# Minibinder variants against a Sulfolobaceae HEPN domain-containing protein

The target was a HEPN domain-containing protein from Sulfolobaceae.

Target sequence: MRKFEVLLKEANDDLERGNLNKAVSALYFAVRKRLECILLILRYEVPRRDDKLANVLKYLGYSEESKIFIELYELRKKADYSEELISKEEAKKALEYATRILKILEKLEERVK

Starting minibinder sequence: MRFSVEARKEADGIHWDVRVTQLDLDPPETDRPNIAALSPEAVRDEVIRFIRTVVLNDEDAEAEVLSSEVSADGRSMTLRLRFEQ

Computed backbone of the complex, before any changes:
Amino acid sequence: MRKFEVLLKEANDDLERGNLNKAVSALYFAVRKRLECILLILRYEVPRRDDKLANVLKYLGYSEESKIFIELYELRKKADYSEELISKEEAKKALEYATRILKILEKLEERVK
Amino acid sequence: MRFSVEARKEADGIHWDVRVTQLDLDPPETDRPNIAALSPEAVRDEVIRFIRTVVLNDEDAEAEVLSSEVSADGRSMTLRLRFEQ
């Protein structure tokens, strides 16, 4: 089982349990890990900064998904570092964002294999 | 693109050493010509686009090619670049 699949499974488990902060964090890292896998297939240096990872999506032709990745990253920062809790609406948004990006990454990985 | 791109920015913040290596060496299924046959300028321009978009996030960054060399076997390229923002 690949690392991003484990993270996505953990995110769904956390959503089912109502652990919304953990779920948002896990959704973000599932997306991030999947993108890192594609960069390794392409043999590009994997940027460590999240804004540069978003720029990779833009470079690959996914400008809208780049913006969505930044929004997901902001939700992860709130989940991990803010004193405020992730709301149900924010968790739903994070799931929608992660799902959209993961669909594009799945198709991209099939093209580059 | 099946090239490894190793880009290192120098301590002065404006000069870059880039090595591009052809990774797709599978003999029977490689229709892709080596870097020399692909147009070294096209490979260089793609590297510049990558640095502008991914690293600098500045589509207007001025790029100067200080040197460009394709290896004798045509499978790697070395670039020395200067970017100004």

All structures were computed rather than measured, and each reported shift in binding reflects how a structure prediction model rated that variant's interface.

## The binder helix and nearby loops

L23D+T53L ranked worse than the starting design, which served as the reference. The mutant put a negative charge at binder loop position 23 and replaced a small polar side chain in the helix with a larger hydrophobic one. Neither design could be placed reliably on the target, so no contact explained the difference.

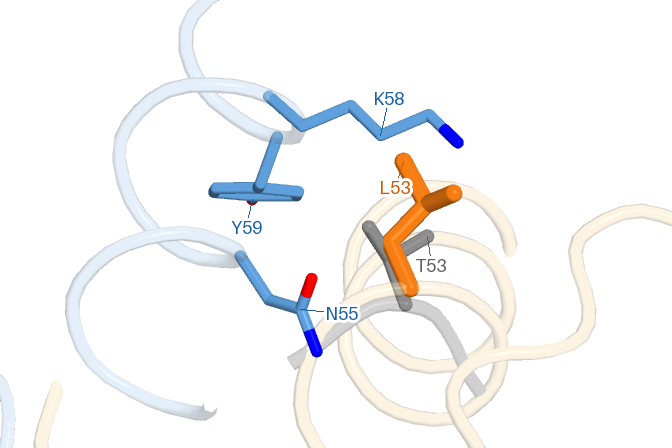
T53L is shown with target Asn55, Lys58 and Tyr59, with the old side chain in gray, the new one in orange and target residues in blue. Throughout, dashed lines are the polar contacts of just the one model drawn; the text follows the consensus of the predictions, so the two can differ.

E46R+N57Q was disfavored by the calculation. It reversed a charge in the binder helix and lengthened an amide in the following loop. The binding mode remained uncertain, and neither change could be singled out.

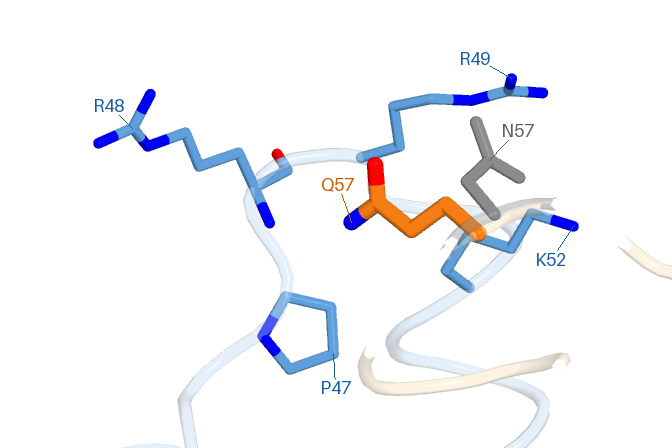
N57Q is shown with target Pro47, Arg48, Arg49 and Lys52, with the old binder laid onto the new pose.

V55E+N57L was also expected to hurt. The binder gained an acid at the end of its helix and a hydrophobic residue in the loop, but still had no dependable position on the target. The starting design remained the reference.

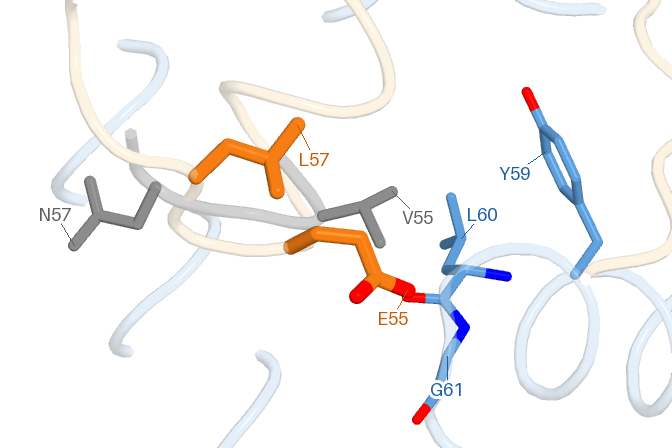
V55E+N57L is shown near target Tyr59, Leu60 and Gly61, with the old binder laid onto the new pose.

## The strand and helix facing the target

With D31Y+F50Y, the modelled interface improved, and a defined binding mode appeared. Binder Tyr31, in the third strand, grazed target Glu45 and Lys52, while binder Tyr50, in the helix, rested against target Tyr59. Replacing Asp31 may have removed an acid from the neighborhood of target Glu45 while supplying a broad ring for packing, though the pair did not separate the two effects. This mutant became the reference.

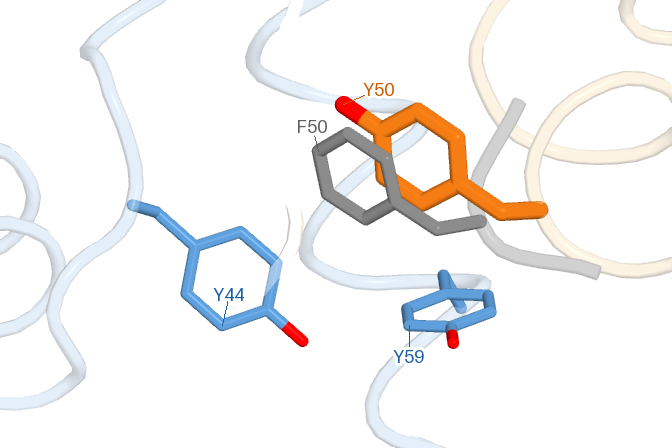
F50Y is shown with target Tyr44 and Tyr59.

R32Y+V54M was predicted to destabilize the complex severely, and the defined binding mode was lost. In the reference, binder Arg32 made a backbone-to-backbone hydrogen bond with target Glu45. Binder Val54 lay against target Asn55, Val56 and Tyr59 and made a backbone hydrogen bond to Asn55. A longer methionine might have crowded that site, or the tyrosine might have disturbed the strand.

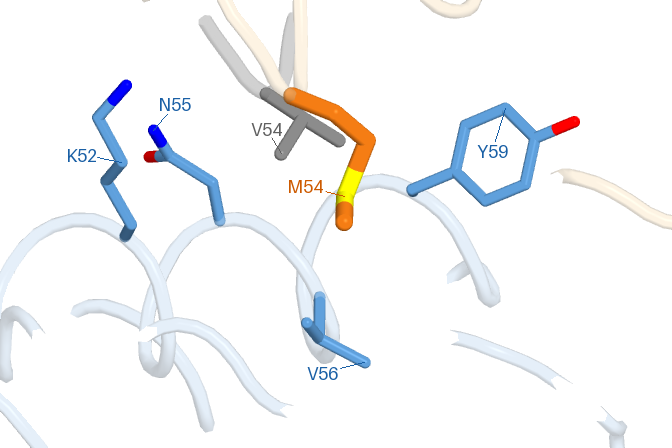
V54M is shown with target Lys52, Asn55, Val56 and Tyr59.

R32Y+E46T likewise ranked far worse, with no reliable placement. Besides altering the strand residue paired with target Glu45, it removed binder Glu46, which had hydrogen-bonded to target Tyr59. Threonine was probably too short to make the same bond. Appearing in both mutants made R32Y suspect, but it was never tested alone.

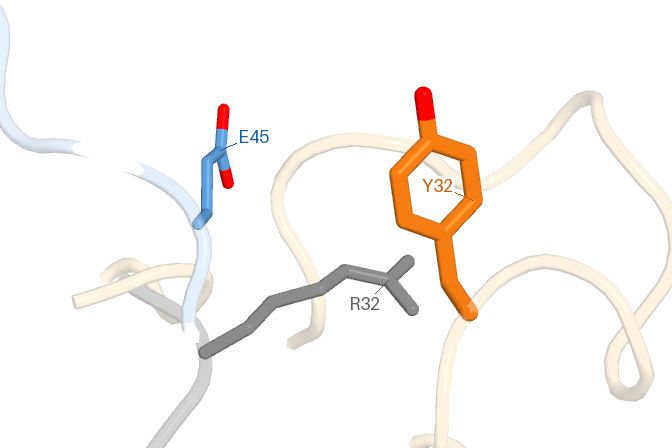
R32Y is shown with target Glu45, with the mutant laid onto the reference pose.

N57Q, now made by itself, was disfavored. Binder Asn57, in the loop after the helix, had touched target Asn55 and hydrogen-bonded to target Lys58, whereas the mutant could not be docked with confidence. Glutamine keeps the amide but adds a methylene, which suggested that the reach of this side chain mattered.

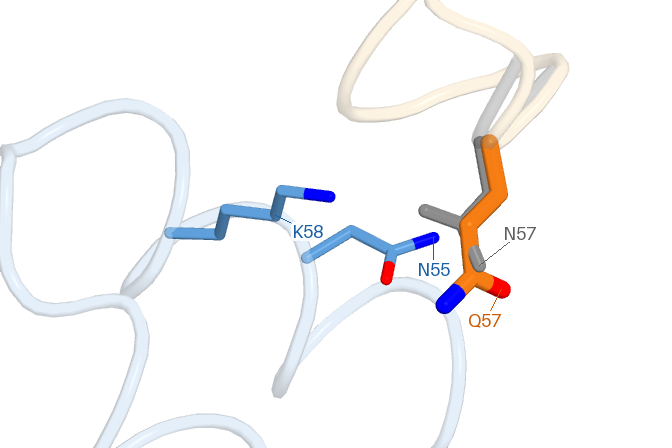
N57Q is shown with target Asn55 and Lys58.

The modelled interface deteriorated sharply with N34D+N57D, and the pose became uncertain. Binder Asn34, in the strand, had hydrogen-bonded to the backbone of target Leu42 and lain against Leu42, Arg43 and Tyr44. Binder Asn57 had engaged target Asn55 and Lys58. Aspartate matches asparagine in size but is charged and cannot donate a side-chain hydrogen bond. Despite the basic target residues nearby, at least one site seemed to prefer the neutral amide.

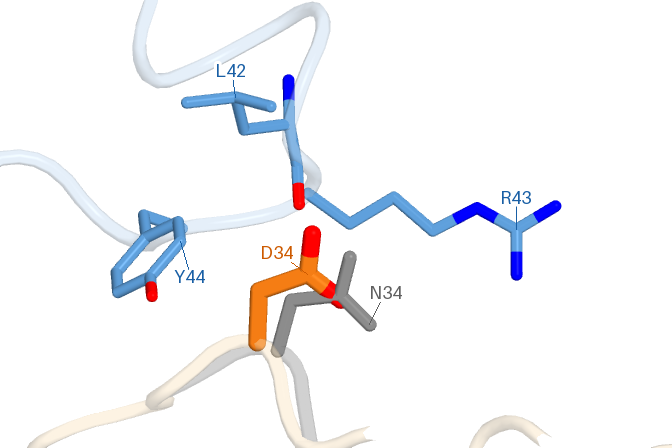
N34D is shown with target Leu42, Arg43 and Tyr44, with the mutant laid onto the reference pose.

P33V was predicted to stabilize the complex. Binder Pro33 had only brushed target Tyr44, whereas Val33 sat against it. Valine also suits a strand better than proline and restores a backbone NH, so both packing and strand geometry may have contributed. The change was carried into the new reference.

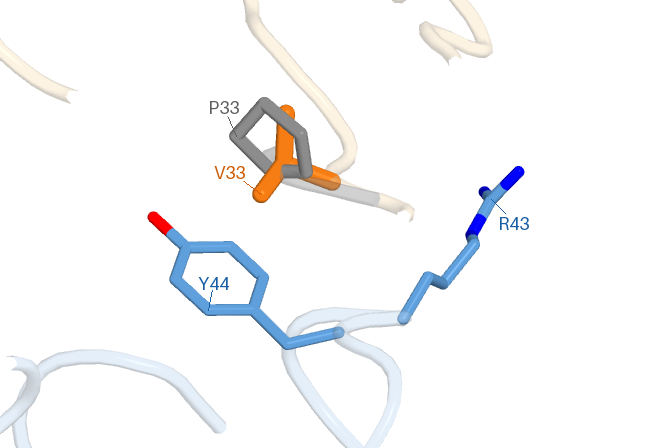
P33V is shown with target Arg43 and Tyr44.

## The periphery and the adjoining contacts

L25V left the ranking about where it was. Neither leucine nor valine at this binder loop position made persistent contact with the target, consistent with the lack of effect. The change was not kept.

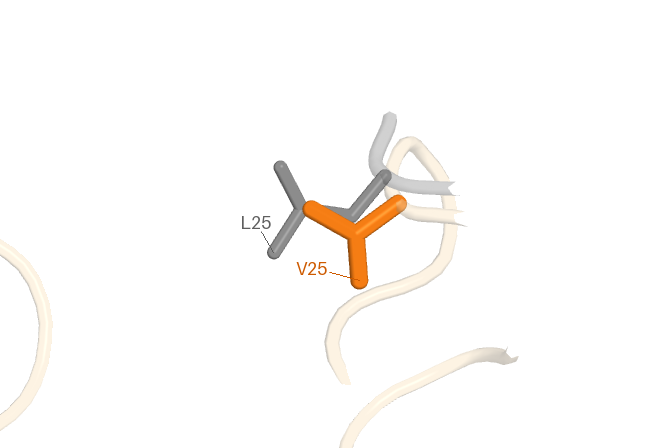
L25V is shown with no target residue close enough to be drawn.

Q22E+Y50F was strongly favored by the calculation and became the reference. Binder position 22, in the second strand, had no lasting target contact as either glutamine or glutamate. Restored Phe50 leaned on target Tyr59 as Tyr50 had, showing that the hydroxyl was unnecessary for that contact.

The contacts shifted elsewhere. Binder Glu29 gained packing against target Pro47 and a salt bridge with target Arg49, and binder Tyr31 gained contact with target Val46. Meanwhile, binder Asn34 stopped lying against target Arg43, and binder Arg49 lost a hydrogen bond to the backbone of target Tyr59. The binder may have settled into a better position along the target loop, but neither change could be credited alone.

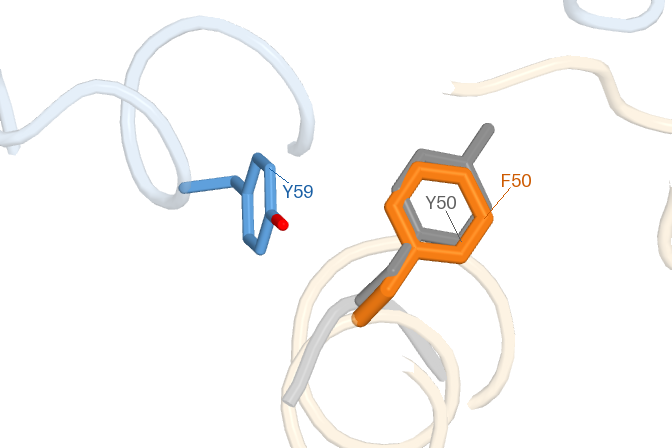
Y50F is shown with target Tyr59.

R32K+E59R made little difference to the modelled interface and was not adopted. Binder Lys32 preserved the backbone hydrogen bond, packing and salt bridge that Arg32 made with target Glu45, and no longer put a like charge close to target Arg43. In the loop after the helix, binder Arg59 lost the salt bridge that Glu59 made with target Lys58. A small gain and a small loss could have cancelled, or both could have been minor.

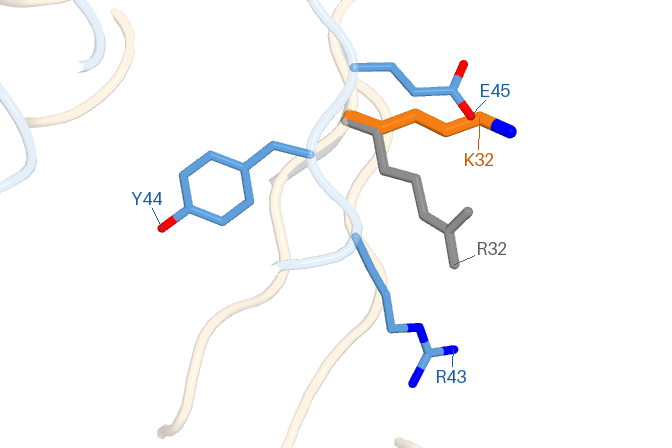
R32K is shown with target Arg43, Tyr44 and Glu45.

E10D was expected neither to help nor to hurt appreciably. The shorter acid in this binder loop still formed a salt bridge with target Arg43, so either length appeared adequate. The reference kept Glu10.

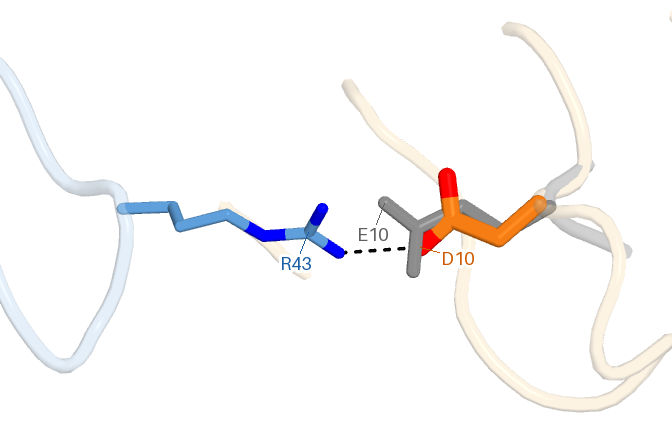
E10D is shown with target Arg43.

E59R on its own ranked about level with the reference and was set aside. The salt bridge to target Lys58 again disappeared, and binder Arg59 found no steady partner. That bridge evidently contributed little to the prediction, as is common for exposed ion pairs. The result also implied that R32K had been roughly neutral.

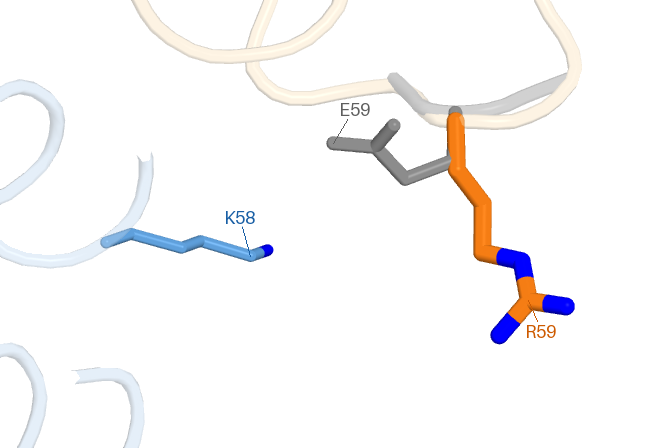
E59R is shown with target Lys58.

## Around target Tyr44, Lys52 and Tyr59

V33L+F50K ranked far worse, and the model no longer settled on a pose. Binder Val33 had rested on target Tyr44, and binder Phe50 on target Tyr59. Leucine is larger and branches differently from valine, while lysine replaces an aromatic face with a flexible, charged chain. Either could have spoiled the nonpolar fit against these tyrosines.

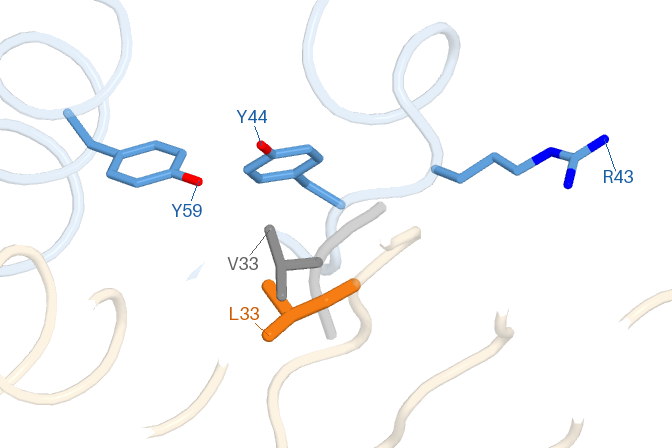
V33L is shown with target Arg43, Tyr44 and Tyr59.

V55D was predicted to destabilize the complex. Binder Val55, at the end of the helix, had made a backbone hydrogen bond to target Lys52, and Asp55 formed a salt bridge with that lysine instead. Binder Asn34 gained contact with target Arg43, and binder Phe50 with target Tyr44, but binder Tyr31 lost both its hydrogen bond and its packing with Lys52. The acid may have drawn the lysine away from a more useful partner, so the new salt bridge brought no net benefit.

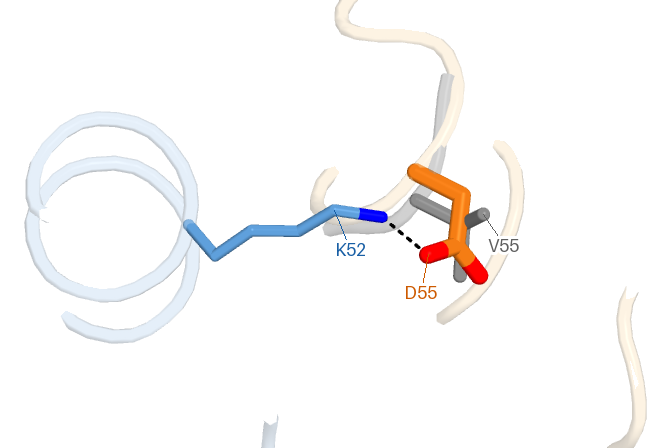
V55D is shown with target Lys52.

For F50I+V54E, the calculation predicted a large loss and gave no trustworthy placement. Isoleucine removed the binder ring that met target Tyr59. Glutamate put a charge where binder Val54 had nestled among target Asn55, Val56 and Tyr59. Burying an acid there would probably be costly, although the pair left each change's share unresolved.

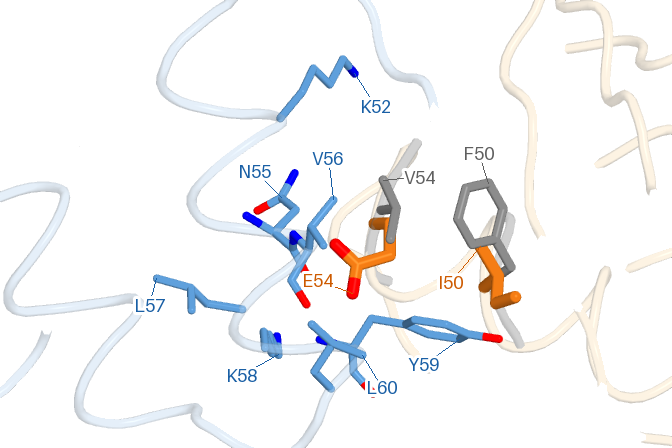
F50I+V54E is shown with target residues including Asn55, Val56 and Tyr59, with the mutant laid onto the reference pose.

Y31F+R49A was strongly disfavored, though it kept a defined pose. Binder Phe31 still lay against target Val46, Pro47 and Lys52, but lacked the hydroxyl and lost the hydrogen bond to Lys52. In the binder helix, Ala49 scarcely reached target Tyr59, against which the long Arg49 side chain had rested. The lost bond, the lost packing or both could have accounted for the drop.

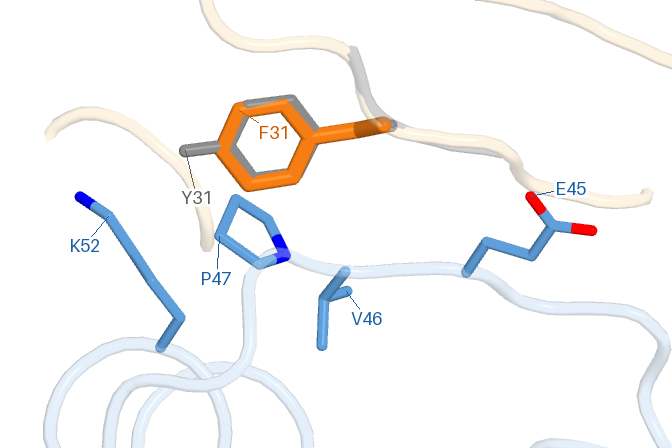
Y31F is shown with target Glu45, Val46, Pro47 and Lys52.

## The resulting complex

The best design was the reference established by Q22E+Y50F. It differed from the start by Q22E+D31Y+P33V, since position 50 had returned to phenylalanine. It ranked far better than the starting design, and its interface was predicted with confidence.

Final minibinder sequence: MRFSVEARKEADGIHWDVRVTELDLDPPETYRVNIAALSPEAVRDEVIRFIRTVVLNDEDAEAEVLSSEVSADGRSMTLRLRFEQ

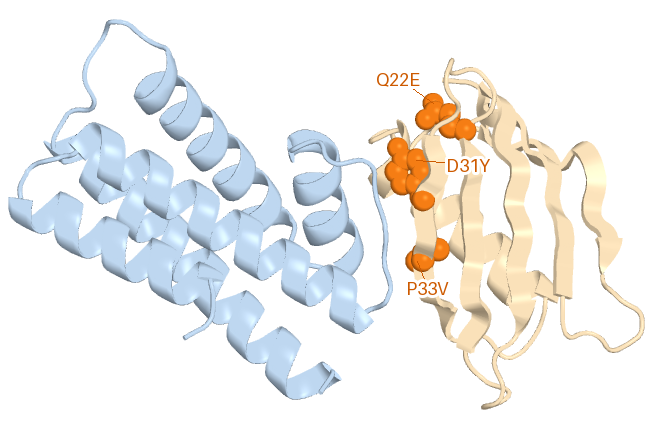
The whole final complex is shown with the target in pale blue, the binder in pale orange and the side chains that differ from the start as orange spheres.

## What the target wants from a binder

The predictions favored a binder strand running along the target loop from Arg43 to Arg49. Binder position 31 suited tyrosine, whose ring covered target Val46 and Pro47 and which hydrogen-bonded to target Lys52. Position 32 paired its backbone with target Glu45 and accepted arginine or lysine for a salt bridge. At position 33, valine was favored over proline against target Tyr44. Acids at binder positions 10 and 29 complemented target Arg43 and Arg49, respectively.

The other main patch centered on target Tyr59, surrounded by binder Glu46, Arg49, Phe50, Thr53 and Val54. The better-ranked designs had an aromatic ring at 50, a compact hydrophobic residue at 54 and long side chains at 46 and 49, though changes at these sites were made only in pairs. Binder Asn57 was preferred to glutamine beside target Asn55 and Lys58, while the charge at binder position 59 mattered little.

The calculations argued most directly against an acid at binder position 55 and a longer amide at 57. With less certainty, they also disfavored tyrosine at 32, aspartates at 34 and 57, and charges at 50 or 54. Overall, they favored close packing on the target's two tyrosines and well-placed hydrogen bonds over simply adding acids near its basic residues.